Scientist: The target is the ribosomal processing cysteine protease Prp from Entomoplasmatales.

Target sequence: MILAKIFKTNNEIISFNISGHAESNKFGEDLVCAAVTGIINGALNALDLKFGNNLELIVKKNEIVINVKENNNLIQELLEFLMIQLETISIQYPKNFKIEGMI

Starting nanobody: QVQLVESGGGMVQPGGSLRLSCAASGFSLQNYFASWVRRAPGKGPEWVSTIAFFGLVTSYADSVKGRFTISRDNAKNTLYLQMNSLKPEDTALYYCATGQSADEDDFEHWGQGTQVTVSS

Colleague: All structures and shifts in binding here are computed, not measured.

Scientist: Numbering each chain sequentially, the first step is p.Ser101Leu in the binder's CDR3. What happens?

Colleague: The start has no reliable placement on the target, so Ser101's contacts are unknown. Leucine underperforms in silico. Its placement is also uncertain, leaving no structural explanation.

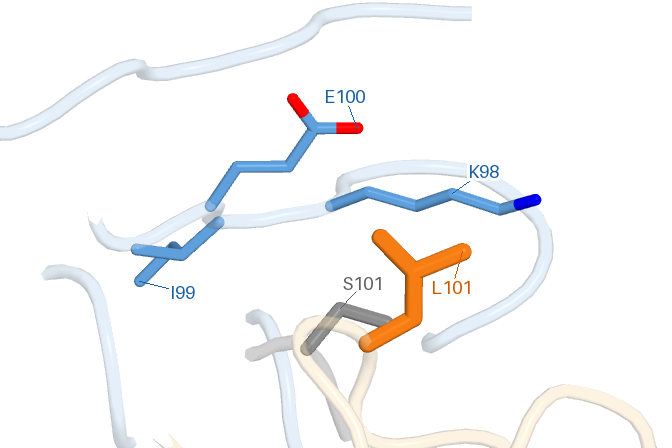
Close-up of p.Ser101Leu, with the old side chain gray, the new one orange, and target Lys98, Ile99 and Glu100 blue. Only one of the repeated predictions is pictured each time, with dashes for its possible hydrogen bonds; a bond that most other predictions lack is treated as absent in the text.

Scientist: What about p.Thr50Trp in CDR2?

Colleague: Thr50's partners are likewise unknown. The change is predicted to weaken binding, and the complex remains too uncertain to say why.

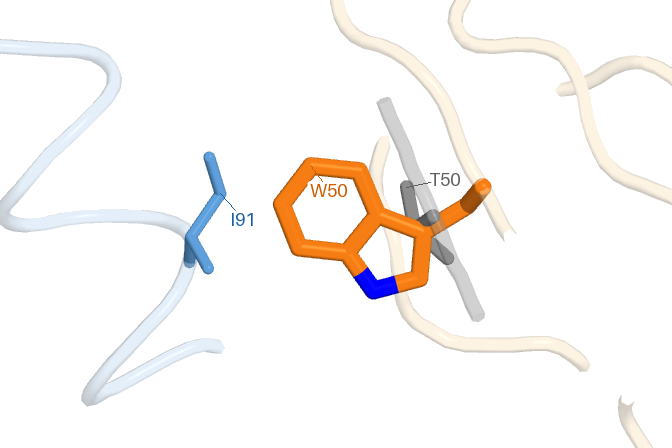
Close-up of p.Thr50Trp with target Ile91.

Scientist: And a different ring there, p.Thr50Tyr?

Colleague: It also underperforms in silico, so the start remains the parent. Perhaps this position disfavors bulky aromatics, but no dependable structure confirms that.

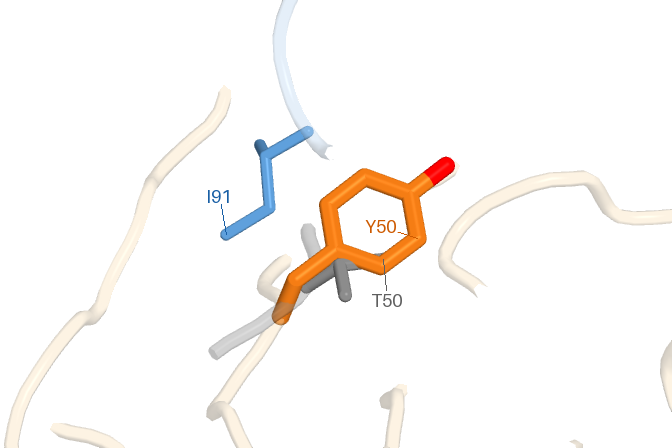
Close-up of p.Thr50Tyr with target Ile91.

Scientist: How does p.Gln100Asn, a shorter amide in CDR3, fare?

Colleague: Gln100 has no assignable contacts. Asparagine is predicted to strengthen binding, and this design becomes the parent. The binder now has a defined position, with Asn100 forming a backbone-to-backbone hydrogen bond with target Ile99 and resting against target Glu100. The shorter side chain may let the loop approach this strand.

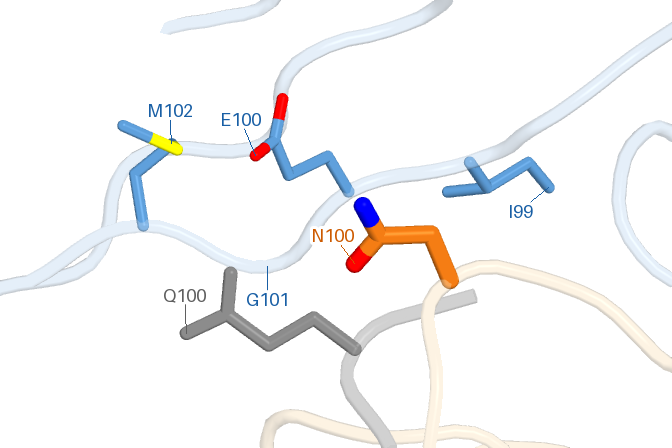
Close-up of p.Gln100Asn with target Ile99, Glu100, Gly101 and Met102.

Scientist: In CDR2, Phe53 touches target Met83, Glu87 and Ile99. What does p.Phe53Leu do?

Colleague: It greatly outperforms the parent in silico and is carried forward. Leu53 lies against target Ile99 and Glu100, and its backbone hydrogen-bonds to target Glu87. Binder Asn31 gains a backbone pairing with target Gly101, while binder Gln30 and Asn100 reach target Ile103 and Lys98, respectively. Although binder Phe54 loses some helix contacts, removing the ring at 53 seems to seat all three loops along the target strand.

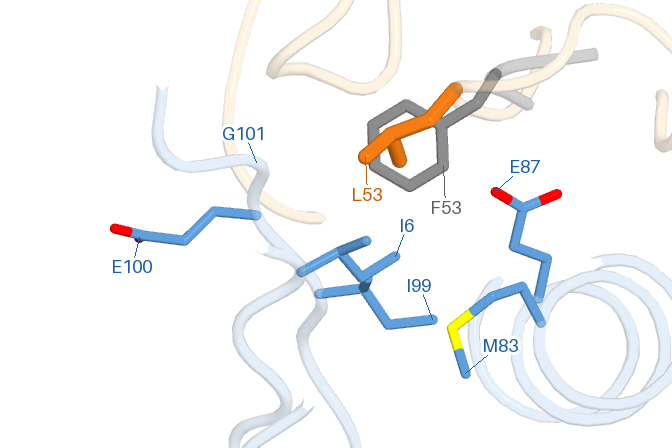
Close-up of p.Phe53Leu with target Met83, Glu87, Ile99 and Glu100.

Scientist: Next door, binder Phe54 contacts target Ile13 and Met83. What about p.Phe54Lys?

Colleague: It is predicted to be severely damaging. Lysine forms a salt bridge with target Glu80, but the binder shifts, and CDR1 loses contacts with target Gly101 and Ile103. The new charge pair and added contacts elsewhere apparently cannot repay that loss.

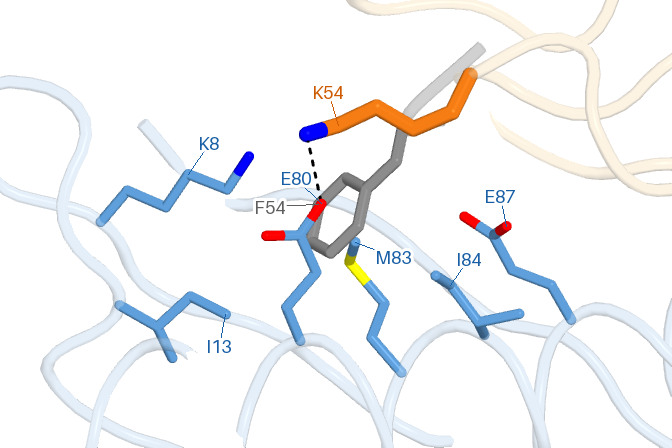
Close-up of p.Phe54Lys with target Ile13, Glu80 and Met83.

Scientist: Binder Leu53 engages target Glu87, Ile99 and Glu100. How does p.Leu53Met compare?

Colleague: It underperforms by a wide margin in silico. Methionine keeps only the target Ile99 contact, and binder Asn31 loses its backbone bond to target Gly101. Both side chains are hydrophobic, so leucine's compact, branched shape probably matters.

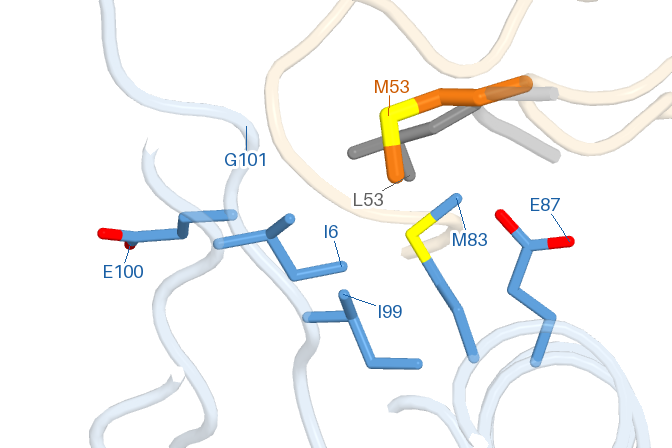
Close-up of p.Leu53Met with target Glu87, Ile99 and Glu100.

Scientist: Binder Asn100 now touches target Lys98 and hydrogen-bonds to target Ile99 and Glu100. What follows from p.Asn100Trp?

Colleague: The change is predicted to weaken binding. Tryptophan keeps both hydrogen bonds and leans on target Glu100, but binder positions 100 and 101 lose target Lys98, and binder Leu53 loses target Glu100. Its bulk may disturb the neighboring fit.

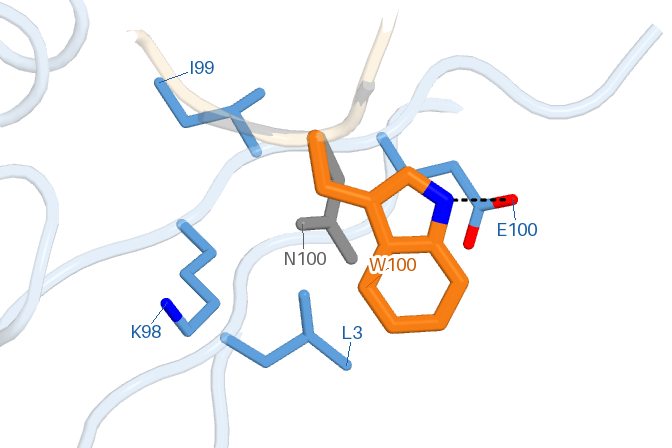
Close-up of p.Asn100Trp with target Lys98, Ile99 and Glu100.

Scientist: The next step, p.Phe54Ser, removes the ring lying against target Ile13 and Met83. What is the result?

Colleague: Serine is predicted to be advantageous and joins the parent. It hydrogen-bonds to target Glu87 through both backbone and side chain, while binder Asn31 gains a bond to the backbone of target Met102. A small hydroxyl seems to suit this acidic spot on the helix better than a ring or a long lysine.

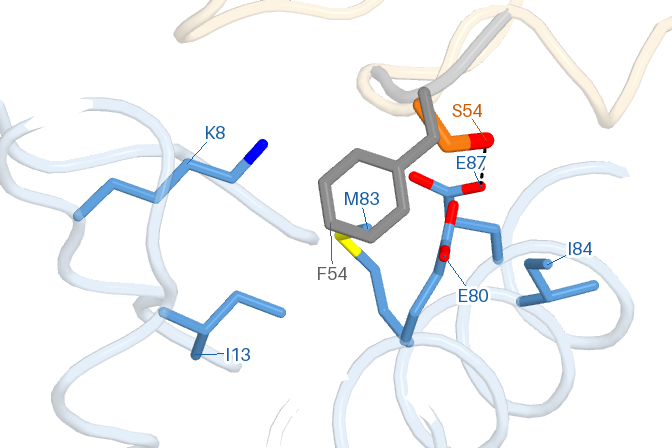
Close-up of p.Phe54Ser with target Ile13, Met83 and Glu87.

Scientist: Binder Ser101 sits against target Pro94 and Lys98. What happens with p.Ser101Tyr?

Colleague: It is predicted to weaken binding sharply. Tyrosine loses both contacts and only grazes target Ile99, while binder Asn31, Leu53 and Asn100 each lose an interaction. There may be too little room, which would also fit the earlier leucine result.

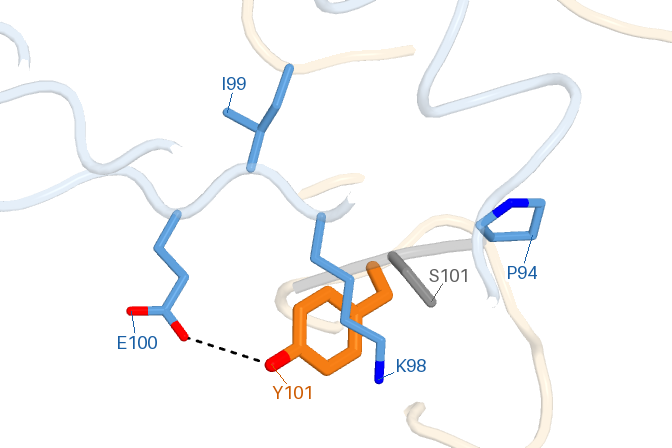
Close-up of p.Ser101Tyr with target Pro94, Lys98 and Ile99.

Scientist: And p.Ala102Gly in CDR3, where alanine meets target Pro94?

Colleague: It is predicted to be tolerated, with no clear difference, so the parent keeps alanine. Glycine just brushes the proline, and binder Ser101 loses target Lys98. The methyl group apparently contributes little overall.

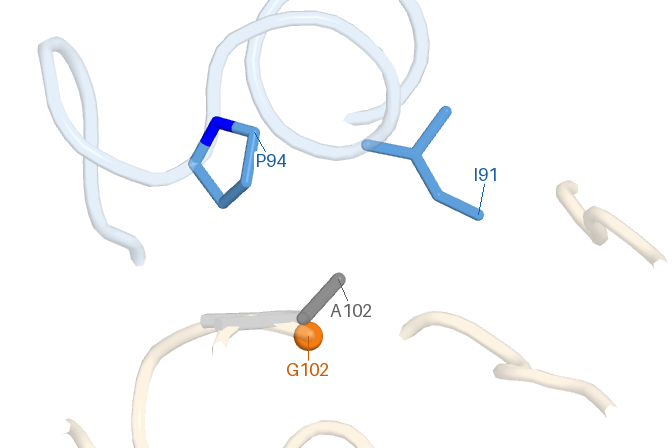
Close-up of p.Ala102Gly with target Ile91 and Pro94.

Scientist: What about p.Ser101Asp, putting a charge where serine touches target Pro94 and Lys98?

Colleague: In silico, it underperforms heavily. Binder Asp101 and Asp103 both gain salt bridges with target Lys98, but Asp101 also approaches the negative target Glu100, and CDR1 loses contacts with target Gly101 and Ile103. Repulsion and the loosened CDR1 plausibly outweigh the attraction.

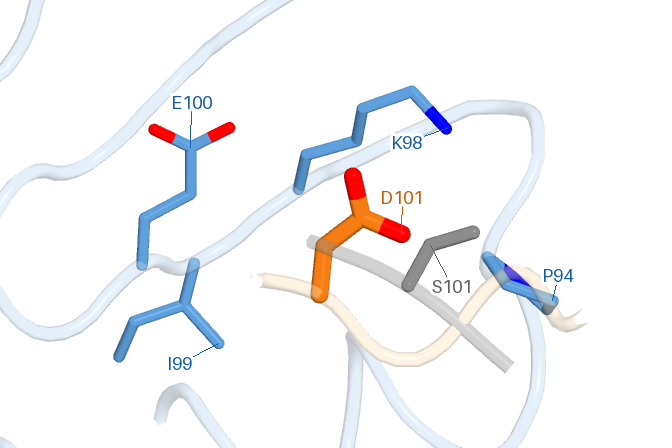
Close-up of p.Ser101Asp with target Pro94, Lys98 and Glu100.

Scientist: In CDR1, Gln30 rests on target Ile103. How does p.Gln30Tyr do?

Colleague: The change is predicted to be damaging. Tyr30 instead contacts target Lys8, hydrogen-bonding to it through its own backbone, while binder Asn31 loses target Met102 and Ile103. The new partner may draw the loop away from the target's C-terminus.

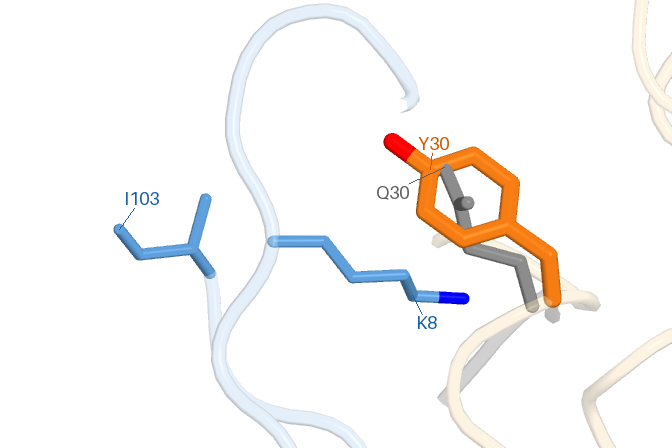
Close-up of p.Gln30Tyr with target Lys8 and Ile103.

Scientist: Back at binder Leu53, beside target Glu87, Ile99 and Glu100, what does p.Leu53Tyr give?

Colleague: A design that greatly underperforms in silico. Tyrosine touches target Ile6, Met83 and Ile99 but lacks the bond to target Glu87, and binder Asn100 loses its backbone pairing. Like phenylalanine and methionine, it may reach too far for the surrounding backbone to settle.

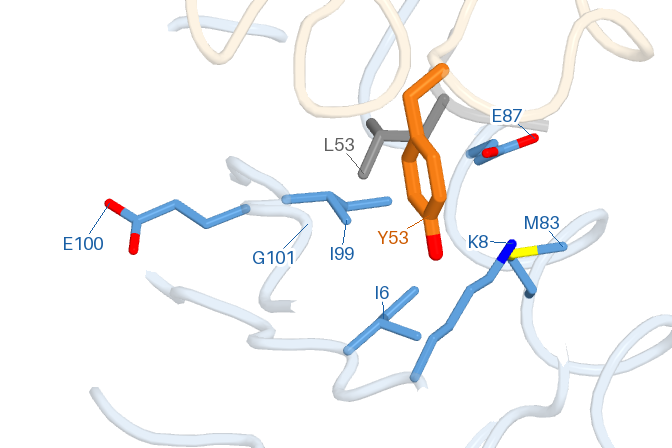
Close-up of p.Leu53Tyr with target Ile6, Met83, Glu87 and Ile99.

Scientist: Val57 in CDR2 contacts target Glu87 and Ile91. What about p.Val57Ile?

Colleague: It roughly matches the parent in silico, and valine stays. Isoleucine keeps both contacts and adds target Ile84, suggesting that the helix surface has room for an extra carbon but offers little reward.

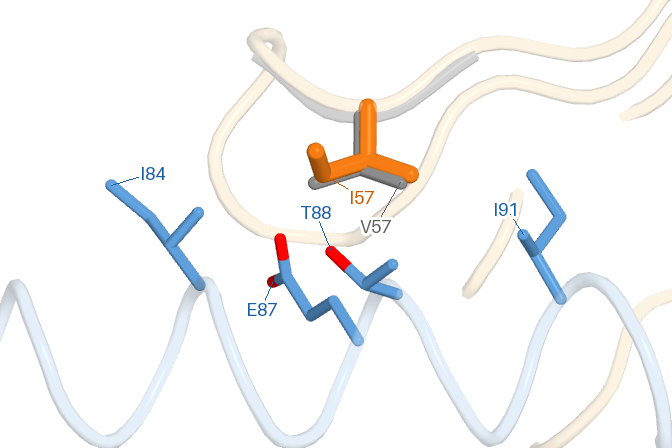
Close-up of p.Val57Ile with target Ile84, Glu87 and Ile91.

Scientist: Binder Asn31 hydrogen-bonds to target Gly101 and Met102 and touches target Ile103. How does p.Asn31Leu fare?

Colleague: Leucine is predicted to weaken binding. It retains the target Gly101 and Ile103 interactions, but its nonpolar side chain cannot bond to the target Met102 backbone. Binder Gln30, Leu53 and Asn100 also lose contacts, so the amide probably helps align the interface.

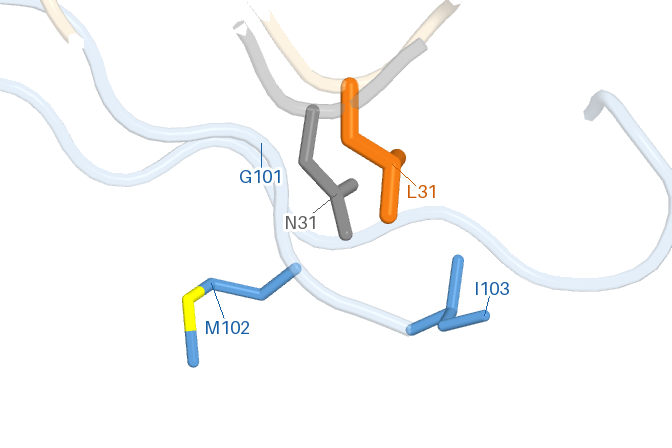
Close-up of p.Asn31Leu with target Gly101, Met102 and Ile103.

Scientist: And p.Asn100Ile, replacing the residue that engages target Lys98, Ile99 and Glu100?

Colleague: It underperforms in silico. Isoleucine touches only target Glu100 and makes neither hydrogen bond, while binder Asn31 loses its pairing with target Gly101. Binder Asp103 gains a salt bridge with target Lys98, apparently a poor substitute for a short amide fitted to the strand.

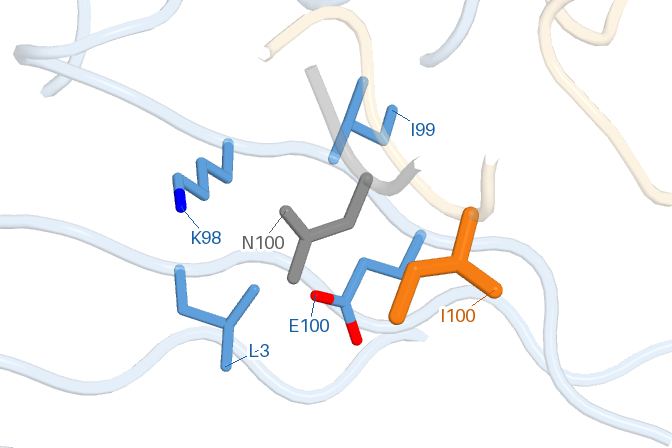
Close-up of p.Asn100Ile with target Lys98, Ile99 and Glu100.

Scientist: Which design comes out best overall?

Colleague: The one carrying p.Gln100Asn, p.Phe53Leu and p.Phe54Ser. It far outperforms the start in silico, with a confidently modelled interface.

Final sequence: QVQLVESGGGMVQPGGSLRLSCAASGFSLQNYFASWVRRAPGKGPEWVSTIALSGLVTSYADSVKGRFTISRDNAKNTLYLQMNSLKPEDTALYYCATGNSADEDDFEHWGQGTQVTVSS

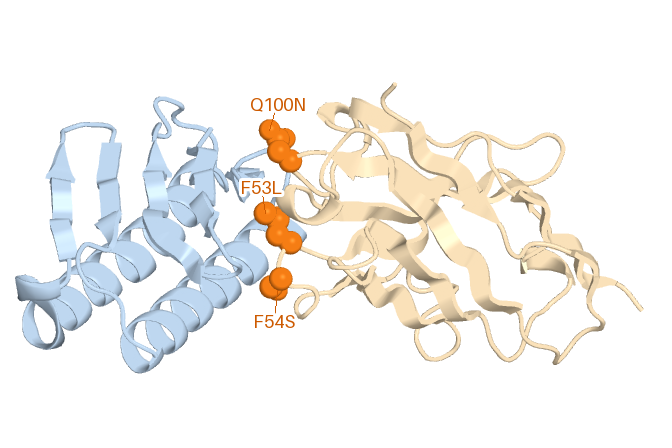
The whole final complex, with the target pale blue, the binder pale orange, and side chains differing from the start as orange spheres.

Scientist: What does this target want from a binder?

Colleague: The predictions favor backbone pairing with the target's last strand, through binder Asn100 at target Ile99 and binder Asn31 at target Gly101, each short amide adding another hydrogen bond. In CDR2, they favor compact, branched Leu53 and small, polar Ser54, both bonded to target Glu87, with valine or isoleucine at 57 against target Ile91.

Binder position 101 does best small and uncharged, 102 accepts alanine or glycine, and 30 prefers glutamine to tyrosine. Binder Asp103 and Asp105 form modelled salt bridges with target Lys95, and binder Asp106 with target Lys98, though no step tests their worth.

The predictions disfavor aromatic rings at binder positions 30, 50, 53, 54, 100 and 101, hydrophobic replacements for either asparagine, and new salt bridges that come at the expense of the strand's backbone hydrogen bonds.